# Mutating a minibinder against an Armatimonas DUF4258 protein

The target was a DUF4258 domain-containing protein from Armatimonas.

Target sequence: MVLQQCDVFSEMGFQKTVHFERRQVQRGIRDQVVILALKFGRRFYEKGGDRVFFLGRRQLPQGIAPQLADRAQGTAVVVSADGSLITTFRNPDFSKTLRHRQ

Starting binder: NGESAAEIERRYRRKLRRVERLFRQAERSPDEDLAPTVAHFRRIVERLRRIDREGSAEEKRDYLGSLNLLAYKIYYAM

Predicted complex (target, then binder):
């Protein structure tokens, strides 16, 4: 492999978009946090195949640094059925929205 | 459940109107990087519009959560 592509998201089966990266920068959500959400987050499957990964406090790995845990907790990552990363944001209360069927 | 078909219809339509307002904002965005995301949302919105016109109350009940979540997805995508 002669290309300088080190793309952990592609290896996980996901594709970042330019739009997703802009929301990461805008909201201060580092790749490390997105990766945590995709690996450890609770998965919510929707009709039509979209997925939401939500990184709540209980999903954080043991031994994580407290500052990283505080920054990562409450992160949501929205993924389309084809694996495209659509958007990301932090909302610690979002799990209530994901569980309610109103 | 005690909720009538008319109540379900009213809730569905209210939630769809909120999605429509957010989706119209996303459609008007001059941001070219958002265009593929808008196209993705458009397909979902068109399905939800069809369900509004043609769906049973039971089907609409099943989609109430999807309407809530779609509003958040559009809001945070912008």
């Amino acid at each position: 492999m002669v290309l300088q592509q080190c793309d952990v998201f592609s290896e996980m089966g996901f594709q970042k978009t330019v739009h997703f990266e802009r929301r990461q920068v805008q909201r201060g959500i580092r790749d490390q946090v997105v990766i945590l959400a995709l690996k450890f987050g609770r998965r919510f499957y929707e009709k039509g195949g979209d997925r939401v990964f939500f990184l709540g406090r209980r999903q954080l790995p043991q031994g994580i640094a407290p500052q990283l845990a505080d920054r990562a907790q409450g992160t949501a990552v929205v993924v389309s059925a084809d694996g495209s990363l659509i958007t990301t944001f932090r909302n610690p209360d979002f799990s209530k929205t994901l569980r309610h069927r109103q | 459940n005690g909720e009538s078909a008319a109540e379900i219809e009213r809730r569905y339509r209210r939630k769809l109107r909120r999605v429509e307002r957010l989706f119209r904002q996303a459609e008007r965005s001059p941001d070219e990087d958002l265009a593929p995301t808008v196209a993705h949302f458009r397909r979902i919105v068109e399905r939800l519009r069809r369900i509004d016109r043609e769906g049973s109350a039971e089907e609409k009940r099943d989609y109430l959560g999807s309407l809530n979540l779609l509003a958040y997805k559009i809001y945070y995508a912008m």

All structures and binding outcomes here were predicted by computation, and none was measured.

## 1. L69G

In the binder's third helix, L69 rested against the target's E46, V52, F94 and L98. Changing it to glycine seemed, in the prediction, to hurt binding. Glycine only grazed E46, which suggests that the leucine had been filling a largely hydrophobic patch. The starting design remained the running best.

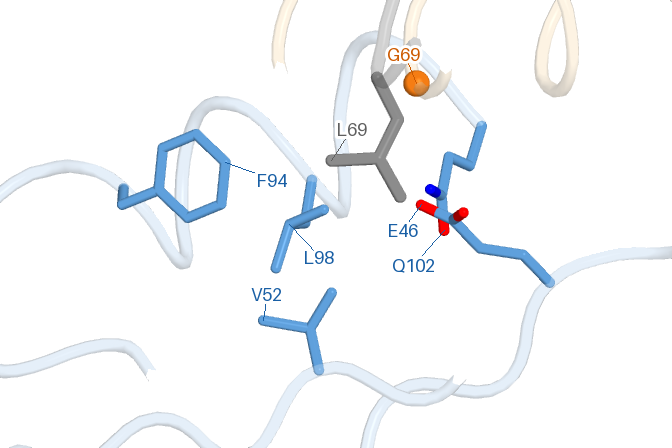
L69G with target residues E46, V52, F94 and L98, showing the old side chain in gray, the new in orange and the target's residues in blue. In every panel, a dashed line is a polar contact in that particular model; only those that persist from model to model count as bonds in the text.

## 2. A77N

A77, at the end of helix 3, made backbone hydrogen bonds with the target's H19 and R23. The predicted outcome for asparagine was a large loss of affinity, so alanine stayed. The binder could no longer be placed reliably, leaving no contacts to interpret, though asparagine may have been too big for the site.

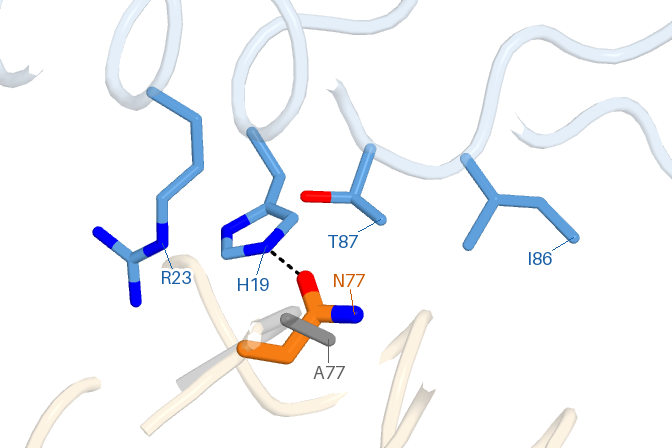
A77N beside target residues H19, R23, I86 and T87.

## 3. G65A and K73R

Both mutations fell in helix 3. G65 brushed the target's R101 and Q102, while K73 formed salt bridges with its E46 and D50 and leaned on V78. In predicted binding, the running best had a large advantage over this design.

The binding arrangement became uncertain, and both mutations were dropped. Arginine keeps the charge but has a broader tip that might not have fitted, although either mutation could have been responsible.

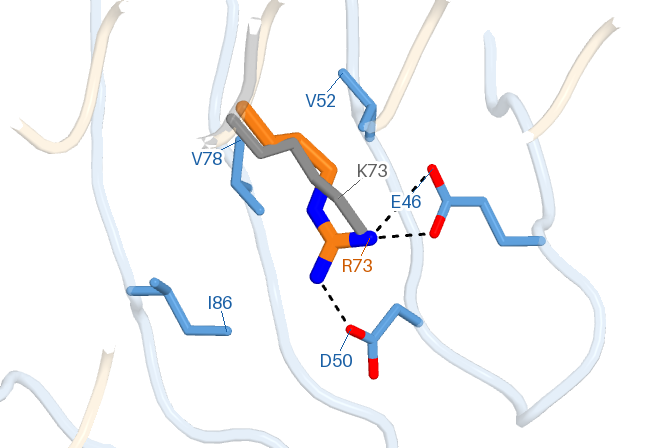
K73R among target residues E46, D50, V52 and V78.

## 4. N68V

N68, in helix 3, had no lasting contact with the target. Valine seemed to help modelled binding and joined the running best. It lay against the target's R101, probably gaining a nonpolar contact with the hydrocarbon stretch of that arginine.

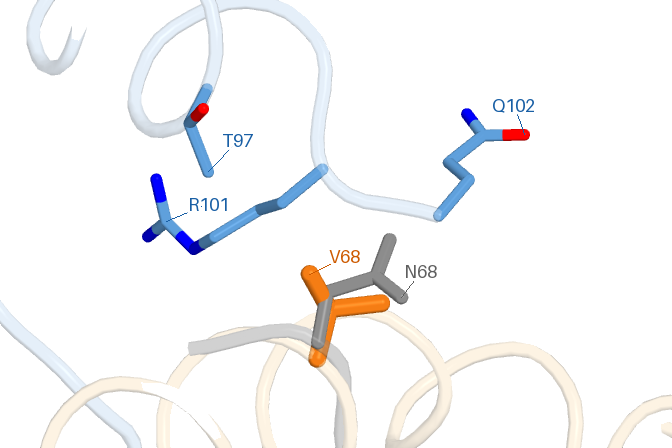
N68V near target residues T97, R101 and Q102.

## 5. I44K and L69Y

I44, in helix 2, only skimmed the target's D50, whereas L69 nestled against its E46, F94, L98 and R101. The predicted result was a large loss of affinity, and neither mutation was kept.

No dependable complex emerged. Tyrosine may have overfilled the leucine's site, or lysine may have disturbed the binder's own packing, but this design could not separate the two.

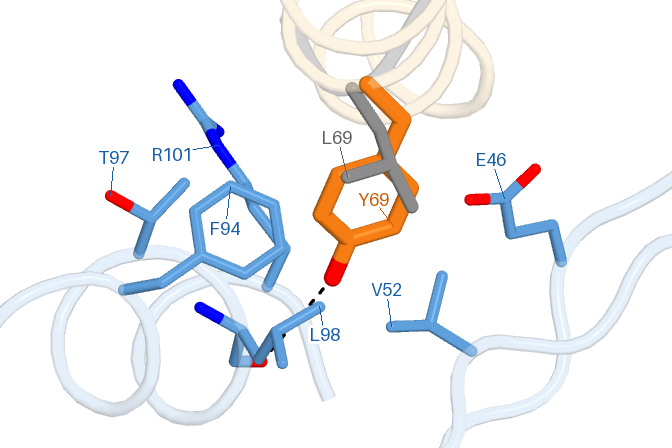
L69Y with target residues E46, V52, F94, L98 and R101.

## 6. D31E

D31, in the loop before helix 2, formed a salt bridge with the target's R22. Against the running best, the advantage in predicted binding went to the glutamate variant, which was carried forward. E31 paired with both R22 and R23 of the target, so its extra reach plausibly helped in this version of the binder.

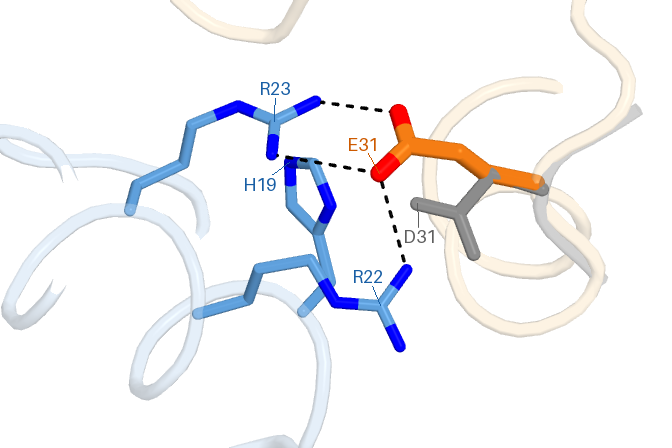
D31E beside target residues H19, R22 and R23.

## 7. G65L and Y76W

G65 made glancing contact with the target's R101. Further along helix 3, Y76 had backbone hydrogen bonds with the target's R27 and T87, lay against F89 and hydrogen-bonded to N91. Together, the mutations seemed to hurt predicted binding badly and were discarded.

L65 scarcely reached the target's L98. W76 kept the backbone bonds and the F89 contact and leaned on R27, but the N91 bond disappeared, as did packing between the binder's H40 and the target's I86. Losing the tyrosine hydroxyl may have mattered, though so may the added bulk at position 65.

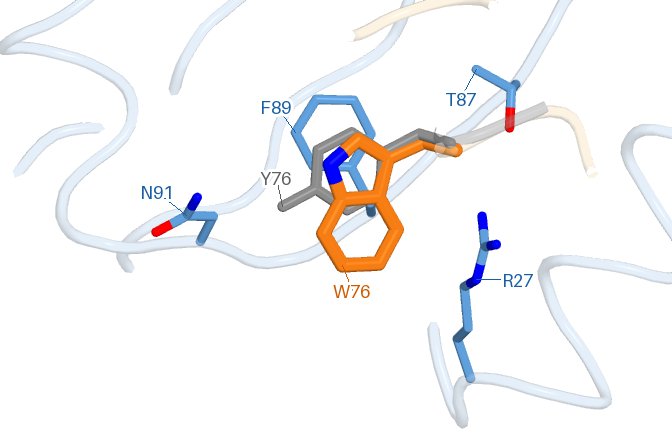
Y76W with target residues R27, T87, F89 and N91.

## 8. V68D

The binder's V68 sat against the target's R101. With aspartate, the prediction was a large loss of affinity, so valine stayed. An acid near an arginine might promise a salt bridge, yet D68 made no stable target contact. Like the original asparagine, it is short and polar, and this position appeared to prefer a nonpolar surface.

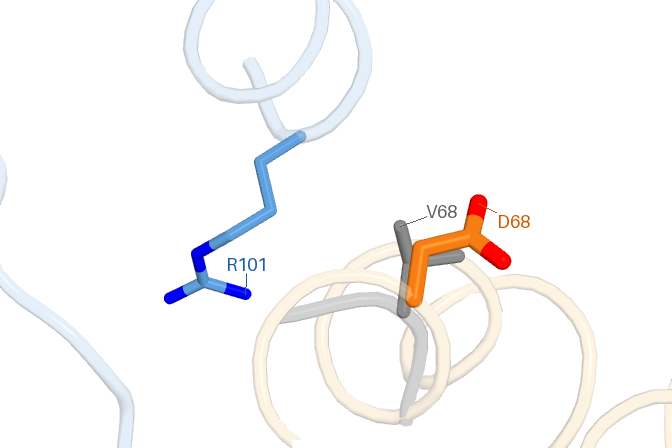
V68D next to target residue R101.

## 9. K73I

The binder's K73 still bridged to the target's E46 and D50 and touched V78. Compared with the running best, the isoleucine variant had the advantage in predicted binding and replaced it.

I73 gave up both salt bridges and settled against the target's V52 and V78. Elsewhere, the binder's S66 gained contacts with the target's E46 and the backbone of K47, while binder residues H40 and F41 lost their packing with the target's I86. The binder's R18 also came near the like-charged target R101. A hydrophobic fit against the valines was probably worth more than the salt bridges, since charged groups pay a price for shedding water.

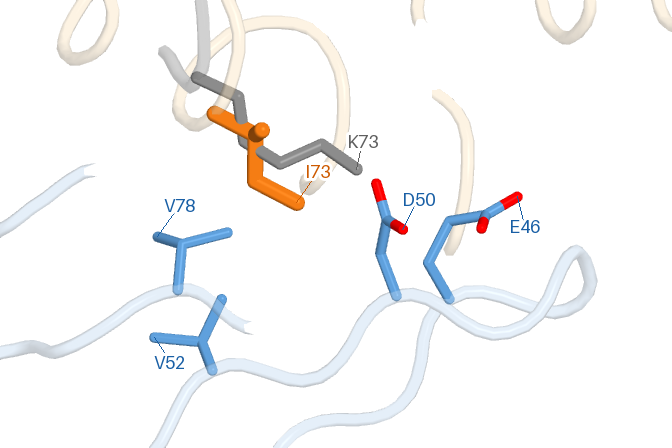
K73I among target residues E46, D50, V52 and V78.

## 10. E32P and L48Y

Neither E32 nor L48, both in helix 2, touched the target consistently. The pair of mutations seemed to help computed binding, and both were kept.

P32 still made no lasting contact, but Y48 lay against the target's E46 and hydrogen-bonded to it. The binder's I44 now met the target's G48, and its R47 and S66 made new contacts with the target's K47. In exchange, binder E31 lost its bridge to target R22, and binder D33 and S66 lost packing with target H19 and E46, respectively. Tyrosine offered the more visible explanation, but proline often suits the start of a helix and may have contributed.

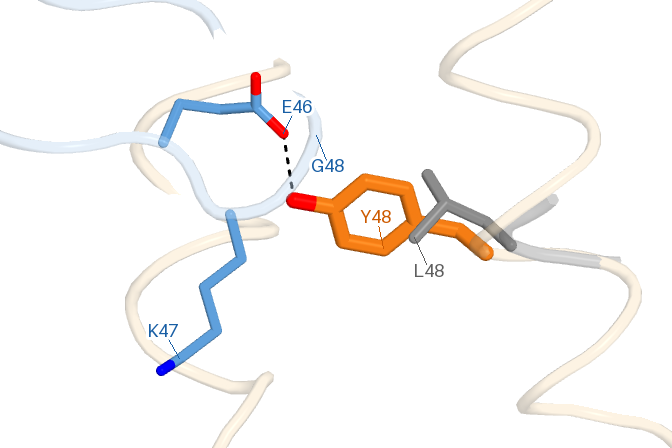
L48Y beside target residues E46, K47 and G48.

## 11. L70H

L70, in helix 3, rested on the target's E46. Against the histidine variant, the running best held the advantage in predicted binding, and leucine stayed.

H70 touched the target's E46 and D50 and hydrogen-bonded to D50, while the binder's D62 gained a salt bridge with the target's K47. However, binder residues I44, Y48 and S66 lost packing with the target's G48, E46 and K47, respectively. The new contacts apparently did not repay that disturbance.

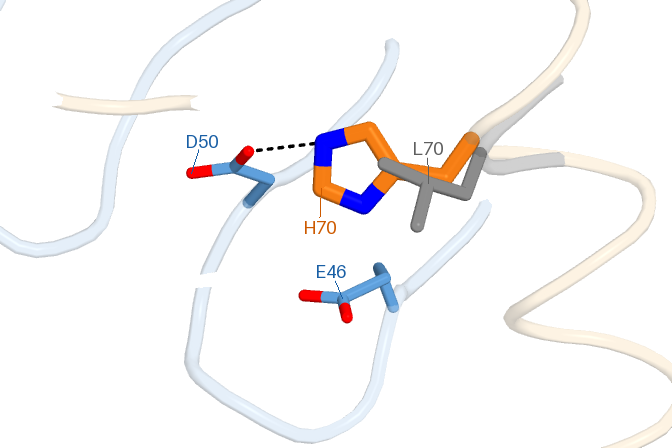
L70H with target residues E46 and D50.

## 12. K15Q

K15, in helix 1, hydrogen-bonded to the backbone of the target's R101. Glutamine seemed not to matter for predicted binding and was not adopted. Q15 only brushed R101, suggesting that the hydrogen bond had contributed little.

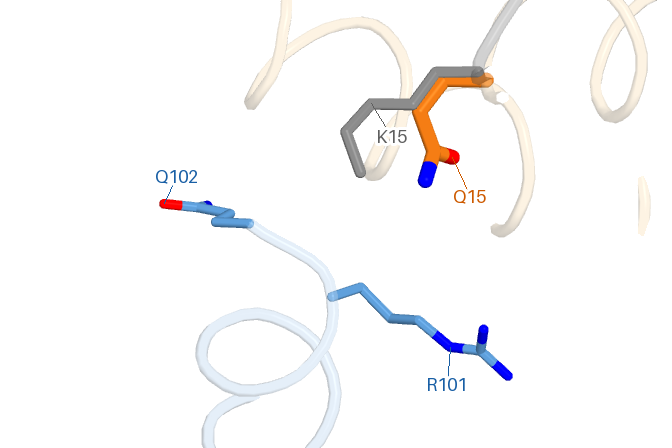
K15Q near target residues R101 and Q102.

## 13. E31D

This mutation restored the original loop residue in place of E31, which by now bridged only to the target's R23. The predicted outcome was essentially no change in affinity, and E31 stayed. D31 paired with the target's R22 instead. With glutamate no longer engaging both arginines, the two acids may have become interchangeable.

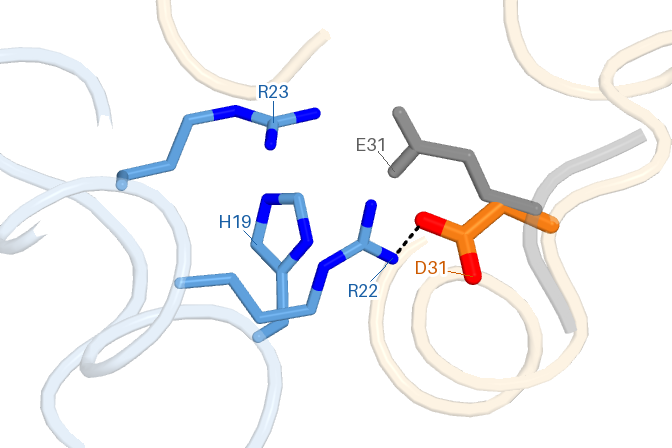
E31D beside target residues H19, R22 and R23.

## 14. I73Y

The binder's I73 lay against the target's E46, V52 and V78. Set against tyrosine, the running best came out ahead in predicted binding and was retained.

Y73 kept those neighbors, added the target's D50 and R51, and hydrogen-bonded to the backbone of its F44 and V52. Yet binder residues I44, R47 and L69 lost their contacts with the target's G48, K47 and V52, respectively. The larger ring probably made room for itself at their expense.

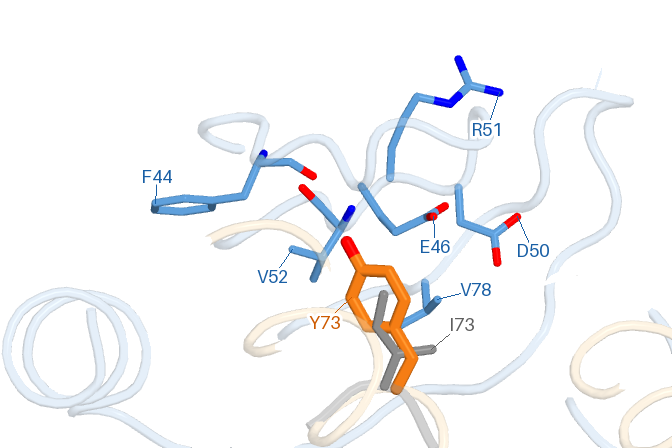
I73Y among target residues F44, E46, D50, R51, V52 and V78.

## 15. A77S

The binder's A77 made backbone hydrogen bonds with the target's H19 and R23 and also touched its T87. Serine seemed to make little difference to modelled binding, so alanine remained. S77 preserved all these contacts. Given the result with asparagine, small size appeared to matter more here than polarity.

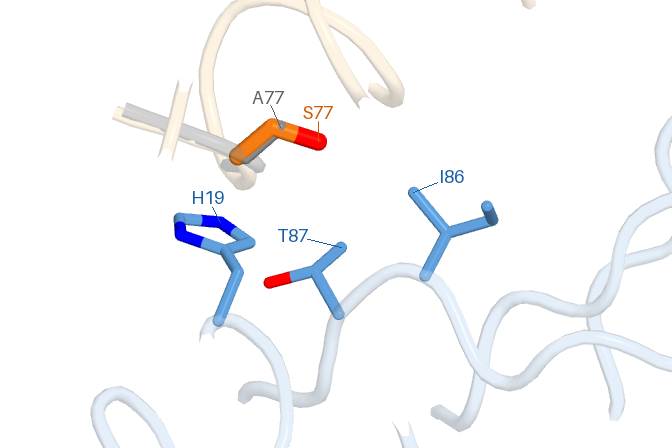
A77S with target residues H19, I86 and T87.

## 16. Y48F

The binder's Y48 lay against the target's E46 and hydrogen-bonded to it, and phenylalanine differs only in lacking the hydroxyl. The predicted outcome was a loss of affinity, so tyrosine stayed.

F48 hardly reached E46. The binder's S66 shifted its packing from the target's K47 to E46, and binder I44 and I73 lost contact with target G48 and E46, respectively. The hydroxyl likely anchored the ring and helped organize the surrounding interface.

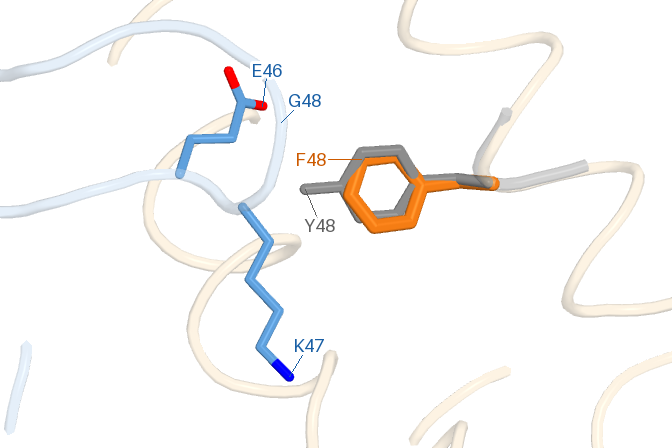
Y48F beside target residues E46, K47 and G48.

## The overall best design

Design 10 finished as the best, carrying D31E, E32P, L48Y, N68V and K73I. It was predicted to bind far better than the starting design, with a confidently modelled interface.

Final sequence: NGESAAEIERRYRRKLRRVERLFRQAERSPEPDLAPTVAHFRRIVERYRRIDREGSAEEKRDYLGSLVLLAYIIYYAM

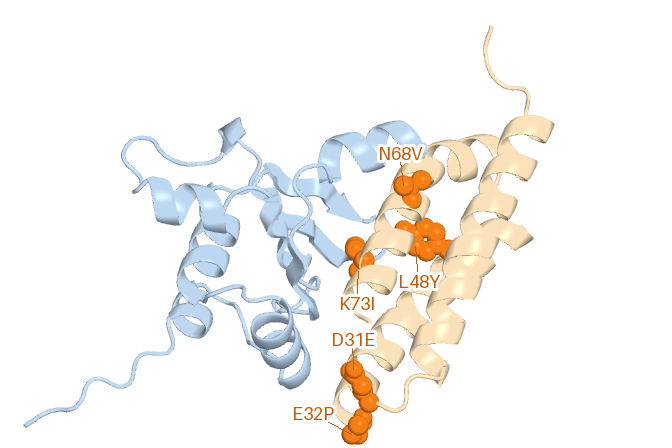
The whole final complex, with the target in pale blue, the binder in pale orange and side chains that differ from the start as orange spheres.

## What this target wants from a binder

The predictions favored medium-sized hydrophobic side chains along binder helix 3: valine at 68 against the target's R101, leucine at 69 against its V52, F94 and L98, and isoleucine at 73 against its V52 and V78. At the helix end, the best design kept Y76 beside the target's F89 and N91, and position 77 favored a small residue, alanine or serine.

In helix 2, the predictions favored tyrosine at 48, with its hydroxyl bonded to the target's E46. In the final setting, either acid served at binder position 31, facing the target's R22 and R23, and position 15 accepted lysine or glutamine.

They disfavored aspartate at binder position 68, glycine at 69, histidine at 70, tyrosine at 73, asparagine at 77 and phenylalanine at 48. Replacements for G65, along with I44K, L69Y, K73R and Y76W, fared badly but appeared only in pairs, so their individual effects remain uncertain. Around the target's E46 to G48, the predictions favored preserving the existing packing over adding hydrogen bonds that disrupted it.